Reshaping a minibinder against a bacterial PAS domain

The target, from a bacterial PAS domain S-box protein: MAEPALVFAEPSGVVRIWNSGAESLFGHPAAEAIGQTLDLIVPPDYRERHWAGYRAAMAASDGNIDHASFNIPALHRDGTVMRVEVRLLVLHDSRNRVAGAMAVFSADEETAPSLPRL

The starting binder, 65 residues long: SKKLEKFIKKIKKRVKKISKKDKNKSIAKKFLVFALFIASMFGGDNMSDEELDKFLKEIYERVKQ

In silico complex, binder last:
């Protein structure tokens, strides 16, 4: 079973954690991904909506959130758009300020639970 | 864009309506945050109200689990 991809981004959307699973899944070495924004993995047609939703979610969050999995489109380094299952978390620091979003990805869409798709 | 801002406001309104009888404020907040987060990846700003409500209700059920 492939190592899960782990990506953490600050509330601004700047990537701070990018593990070996993320390197394998998305094709970007960690040295290239850390310090970039989530645009690395968001297909171009979705970026405006993604940032609007991301910023609204970061602003609305008032405590750690976990336990939601979704199937979403994601962008590979080679320019292809793939479907990935993601478990999304919103994390807060010790003063309960939003610290960012953690995402756990896999490429195995056929074993994903029934998820909303559009 | 103003069209996208209207869509986000519509999501907030619909989320509040769907969860208005849920007295668990933690669940209602989790629903709002994930609805906002996922709308950018799945929502079209041309979705009918029925399509949007169906989508949001599916998120709500997943969040309650």
């Amino acid at each position: 079973m492939a190592e899960p991809a782990l990506v953490f981004a600050e509330p601004s959307g700047v990537v701070r954690i990018w593990n070996s699973g993320a390197e394998s899944l998305f094709g970007h070495p960690a040295a290239e991904a850390i310090g970039q924004t989530l645009d690395l993995i968001v297909p171009p047609d979705y970026r405006e909506r993604h940032w609007a939703g991301y910023r609204a979610a970061m602003a609305a969050s008032d405590g750690n959130i976990d336990h939601a999995s979704f199937n979403i489109p994601a962008l590979h380094r080679d320019g292809t758009v793939m479907r990935v299952e993601v478990r999304l978390l919103v994390l807060h620091d010790s003063r309960n300020r939003v610290a960012g979003a953690m995402a756990v990805f896999s490429a195995d869409e056929e074993t994903a639970p029934s998820l909303p798709r559009l | 864009s103003k069209k996208l801002e209207k869509f986000i406001k519509k999501i907030k309104k619909r989320v509040k309506k769907i969860s208005k009888k849920d007295k668990n404020k933690s669940i209602a907040k989790k629903f709002l945050v994930f609805a906002l987060f996922i709308a950018s990846m799945f929502g079209g700003d041309n979705m009918s109200d029925e399509e949007l409500d169906k989508f949001l209700k599916e998120i709500y059920e997943r969040v309650k689990q």

The site combined a helical stretch of the target, around R49 to A60, with a loop bearing I65 and D66, strand residues such as F70 and I72, and the tail around L115. The binder's second helix made most of the contacts, flanked by its first and third. All structures and binding outcomes here were computed, not measured.

Round 1 introduced S40Y, and the predicted outcome was a decline in binding. The serine had hydrogen-bonded to the backbone of target R49, whereas the variant could not be placed with confidence. A tyrosine may be too bulky so close to the target's helix.

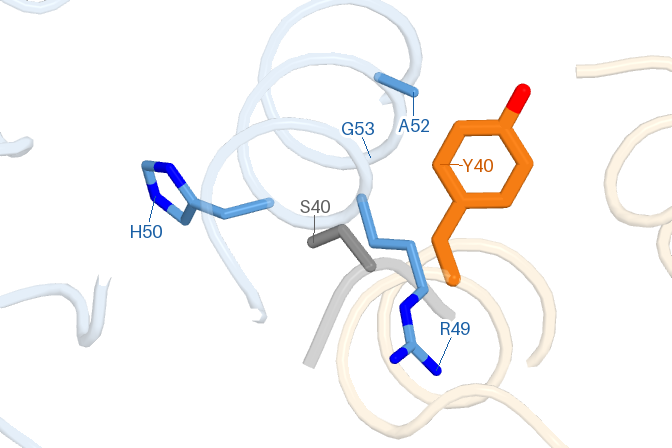
S40Y beside target R49, H50, A52 and G53, with the old side chain gray, the new one orange and target residues blue. In every panel, a dashed line is a polar contact in that particular model; only those that persist from model to model count as bonds in the text.

Carrying I59E in round 2, the binder was predicted to bind less well than the parent sequence, the best design so far. The isoleucine had rested against target F70. No reliable pose emerged, but a carboxylate is plausibly a poor partner for that greasy ring.

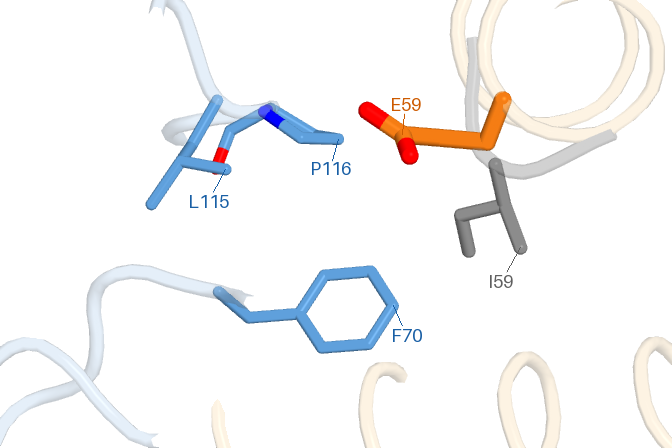
I59E, laid onto the earlier design's pose, near target F70, L115 and P116.

In round 3, the F42V variant's computed affinity was higher than the parent's. The phenylalanine had packed against target I72, P73 and L118, which valine only grazed. Elsewhere, binder D45 took over from G43 at target R49, forming a salt bridge, and binder I8 met target A56. Removing the ring may have let the binder settle differently. F42V was kept.

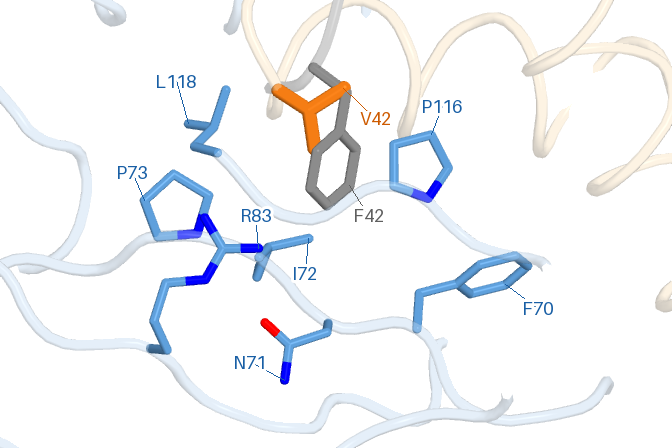
F42V with target F70, I72, P73 and L118 among its neighbors.

Round 4 trimmed the same position with V42A, and predicted binding fell sharply. The model no longer settled on a pose, a result that valine's faint contacts did not explain.

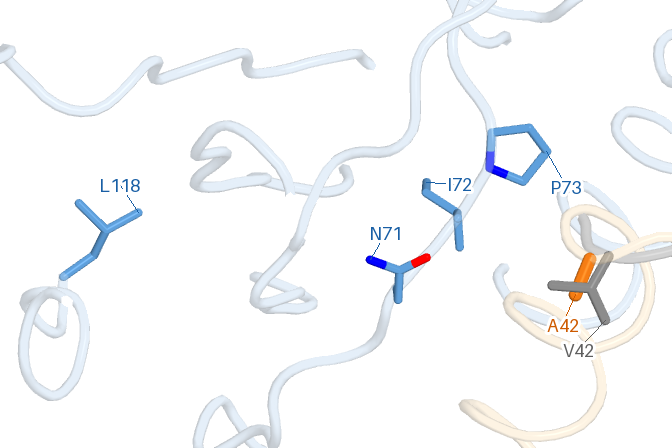
V42A near target N71, I72, P73 and L118.

With E58I in round 5, the binder was impaired in modeled binding. Isoleucine packed against target L115, which the glutamate had only brushed, but binder I8 and L32 lost touch with target A56 and A60. Those losses may have outweighed the local gain.

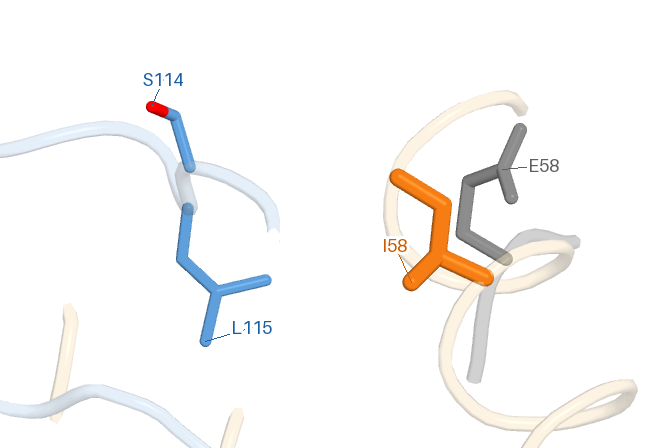
E58I beside target S114 and L115.

Round 6 combined L4V, D45E and R62E, and the expected affinity was lower than the parent's. Valine no longer reached target A52, and E45 lost the salt bridge to target R49. E62 lay against target A68, giving up arginine's hydrogen bond to the S69 backbone and its packing on F70 and L115. Binder S1 gained hydrogen bonds to target E48, while I8 and L32 again lost their contacts. No single substitution could be blamed.

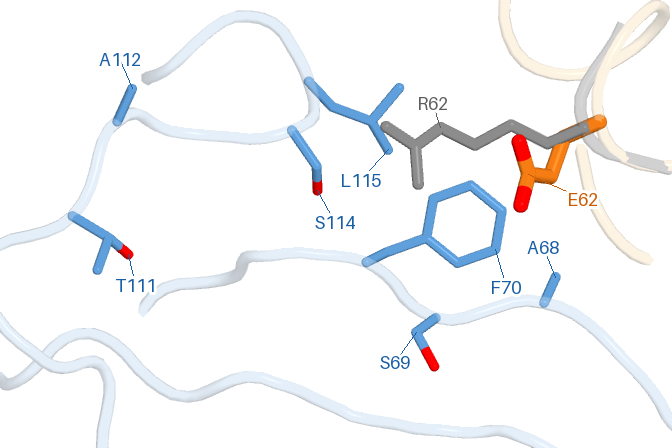
R62E among target residues including A68, S69, F70 and L115.

The substitution in round 7 was K30S, and the prediction was a decline. Lysine had lain along target I65 and H67 and hydrogen-bonded to the D66 backbone. The variant's placement was uncertain, and serine was probably too short to do the same job.

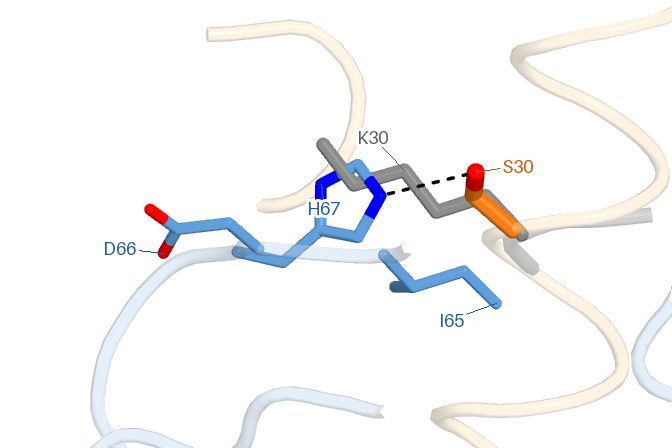
K30S near target I65, D66 and H67.

Carrying K30H in round 8, the binder was also predicted to be impaired, again without a dependable pose. Histidine is larger than serine but stiffer than lysine and mostly uncharged. Both results suggested that this target loop suits a long, flexible, positive side chain.

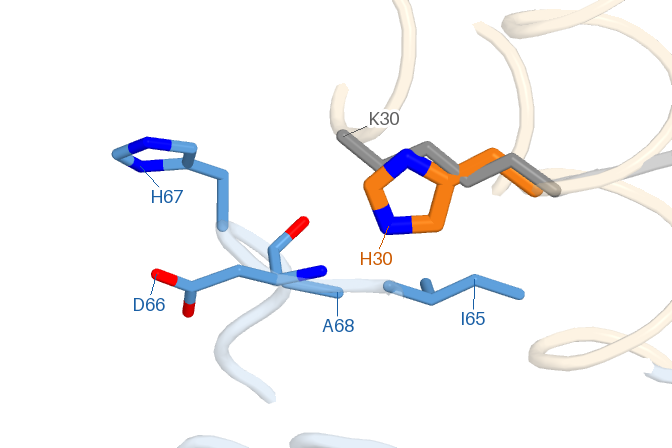
K30H near target I65, D66, H67 and A68.

In round 9, the L32P variant's predicted affinity was far lower, and its position on the target was unresolved. Leucine had covered target A60. Proline, lacking a backbone NH, probably disrupted the binder's main interface helix.

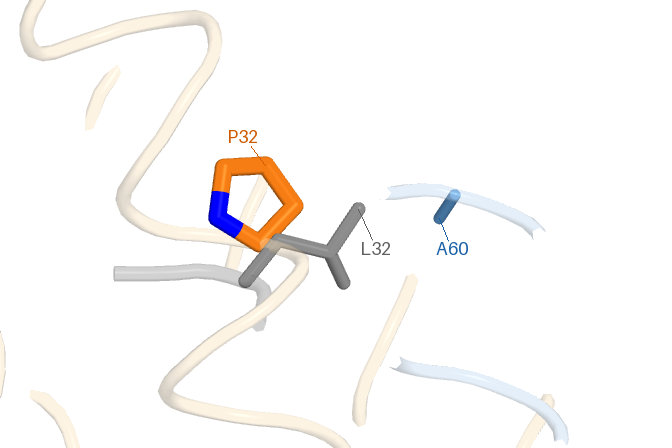
L32P opposite target A60.

Round 10 brought M41Y, and the outcome was a large improvement in predicted binding. Methionine had contacted target H50 and I72. Tyrosine kept both, added target V42, Y46 and P73, and hydrogen-bonded to the P73 backbone. The backbones of binder residues 40 and 41 also bonded to target R49, although binder D45 let go of R49 and binder F37 left target V90. A ring with a polar tip seemed to fill this pocket better than a slender chain. M41Y joined the parent sequence.

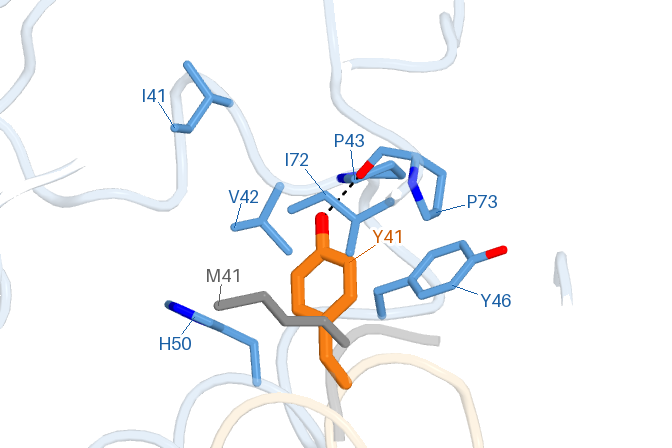
M41Y among target residues including V42, Y46, H50, I72 and P73.

Given V42A in round 11, the new parent was greatly impaired in computed binding. Valine had only skimmed target R49, while alanine packed against target L115. Binder Y41 lost its backbone bond to R49, but it gained L115, and binder F37 and R62 also found new contacts. These shifts offered no clear reason for so large a drop.

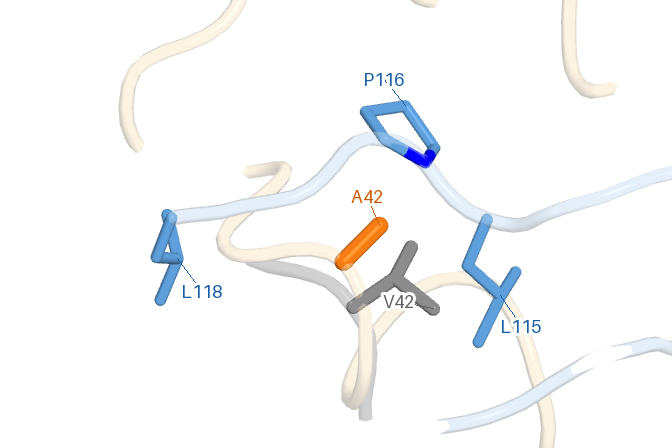
V42A near target L115, P116 and L118.

The round 12 variant carried L4Y, K30A and E58K, and its expected affinity was far below the parent's, with no trustworthy pose. L4 had packed against target E48, R49 and A52, E58 had brushed target L115, and K30 by now had a salt bridge to target D66. Losing that lysine fitted the earlier declines, though the other substitutions may have contributed.

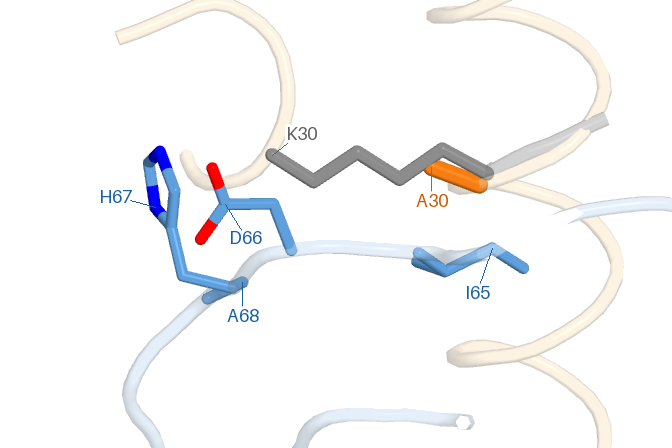
K30A near target I65, D66, H67 and A68.

Round 13 made L32V, L36F and V63I together, and predicted binding declined steeply. The leucines had covered target A56, A57 and A60, while V63 had scarcely reached target A68. Valine favors helices less than leucine, and phenylalanine might crowd the alanine patch, but without a credible pose these remained guesses.

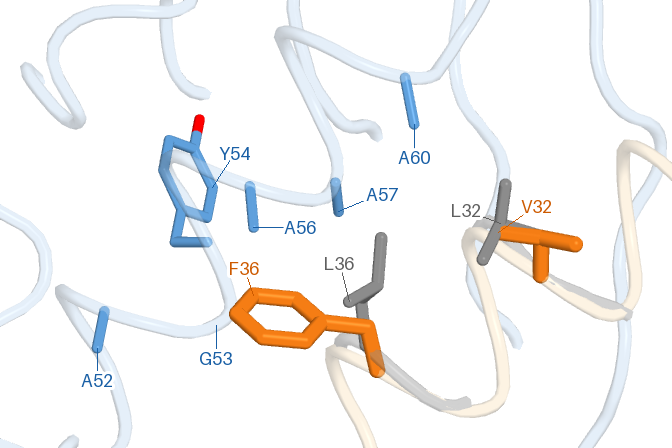
L36F and L32V, laid onto the earlier design's pose, facing target residues including A56, A57 and A60.

Carrying F37Y, S40T and V42A in round 14, the binder was improved in predicted binding. Y37 kept phenylalanine's contacts with target Y54, A57 and L88, added G53 and H50, and hydrogen-bonded to H50. T40 traded a backbone bond to target R49 for packing against R49, A52 and G53, while A42 just grazed target P116 and L118. Binder D45 regained its R49 salt bridge, and Y41 lost its backbone bond to R49 and its packing on target P73.

All three substitutions were carried forward. Since V42A alone had twice fared badly, the new contacts at 37 and 40 may have compensated for it or changed its effect, but neither of those substitutions was tested separately.

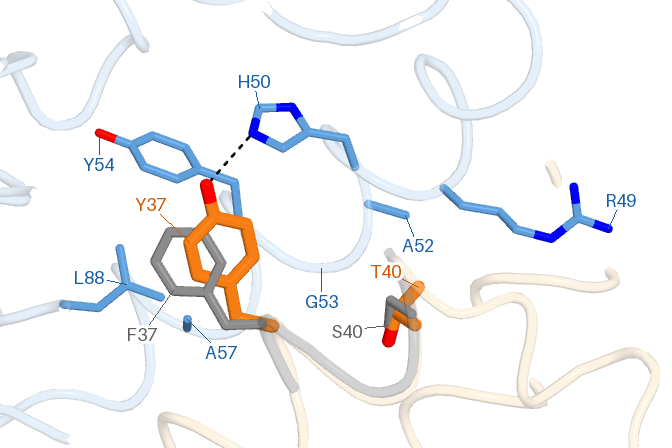
F37Y and S40T among target R49, H50, A52, G53, Y54, A57 and L88.

In round 15, the variant with F34L, F55P and R62Y had far lower modeled affinity and could not be positioned reliably. F34 had nestled among target I65, A68, F70 and L88, F55 had covered target L115 and P116, and R62 had bonded to the target S69 backbone. A lost ring, a proline in the third helix or the missing arginine could each have mattered.

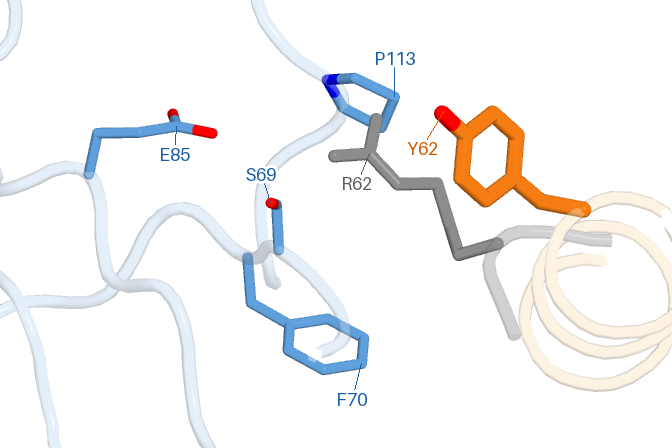
R62Y, laid onto the earlier design's pose, near target S69, F70, E85 and P113.

Round 16 applied S1G, F55I and R62S, and the predicted outcome was a large decline, with the pose again in doubt. S1 had made only glancing contact with target E48, so F55 and R62 were the likelier losses. Isoleucine offers less surface to the target's tail, and serine lacks arginine's reach.

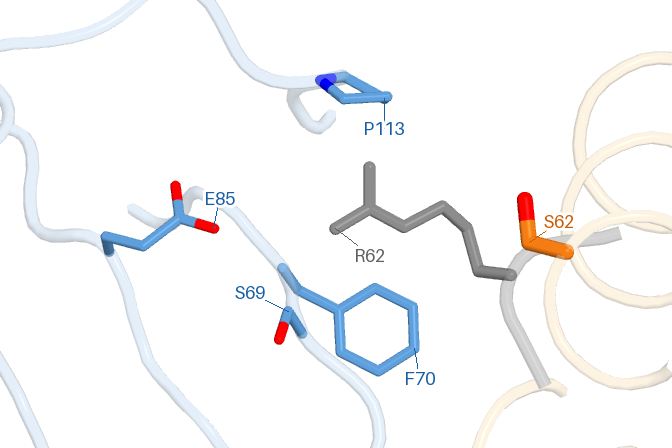
R62S, laid onto the earlier design's pose, near target S69, F70, E85 and P113.

The best design overall came from round 14. It differed from the start by F37Y, S40T, M41Y and F42A, had a confidently modeled interface, and was predicted to bind far better.

Its sequence: SKKLEKFIKKIKKRVKKISKKDKNKSIAKKFLVFALYIATYAGGDNMSDEELDKFLKEIYERVKQ

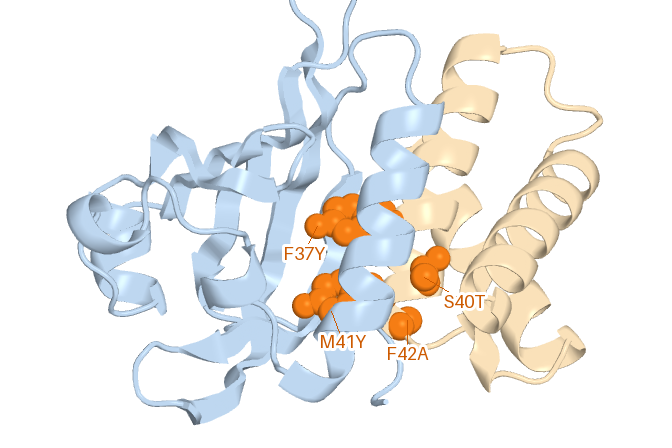
The final complex, with the target pale blue, the binder pale orange and side chains that differ from the start as orange spheres.

For this target, the predictions favored an intact central binder helix with tyrosine at 41, filling the pocket by target Y46, H50 and I72 and bonding to the P73 backbone. They also favored a long, positive lysine at 30 beside target D66 and a hydrophobic side chain at 59 against target F70. Tyrosine at 37, bonding to target H50, and a compact threonine at 40 were supported as a set with alanine at 42. Otherwise, valine was the preferred residue at 42.

The best model also relied on binder L32, V33 and L36 over the target's alanine patch, aromatic rings at 34 and 55, D45 paired with target R49, and R62 reaching the target S69 backbone, though their individual worth was less certain. The predictions argued against proline in the interface helices, a bulky ring at 40, an acid at 59, isoleucine at 58, replacing K30, and shrinking V42 to alanine on its own.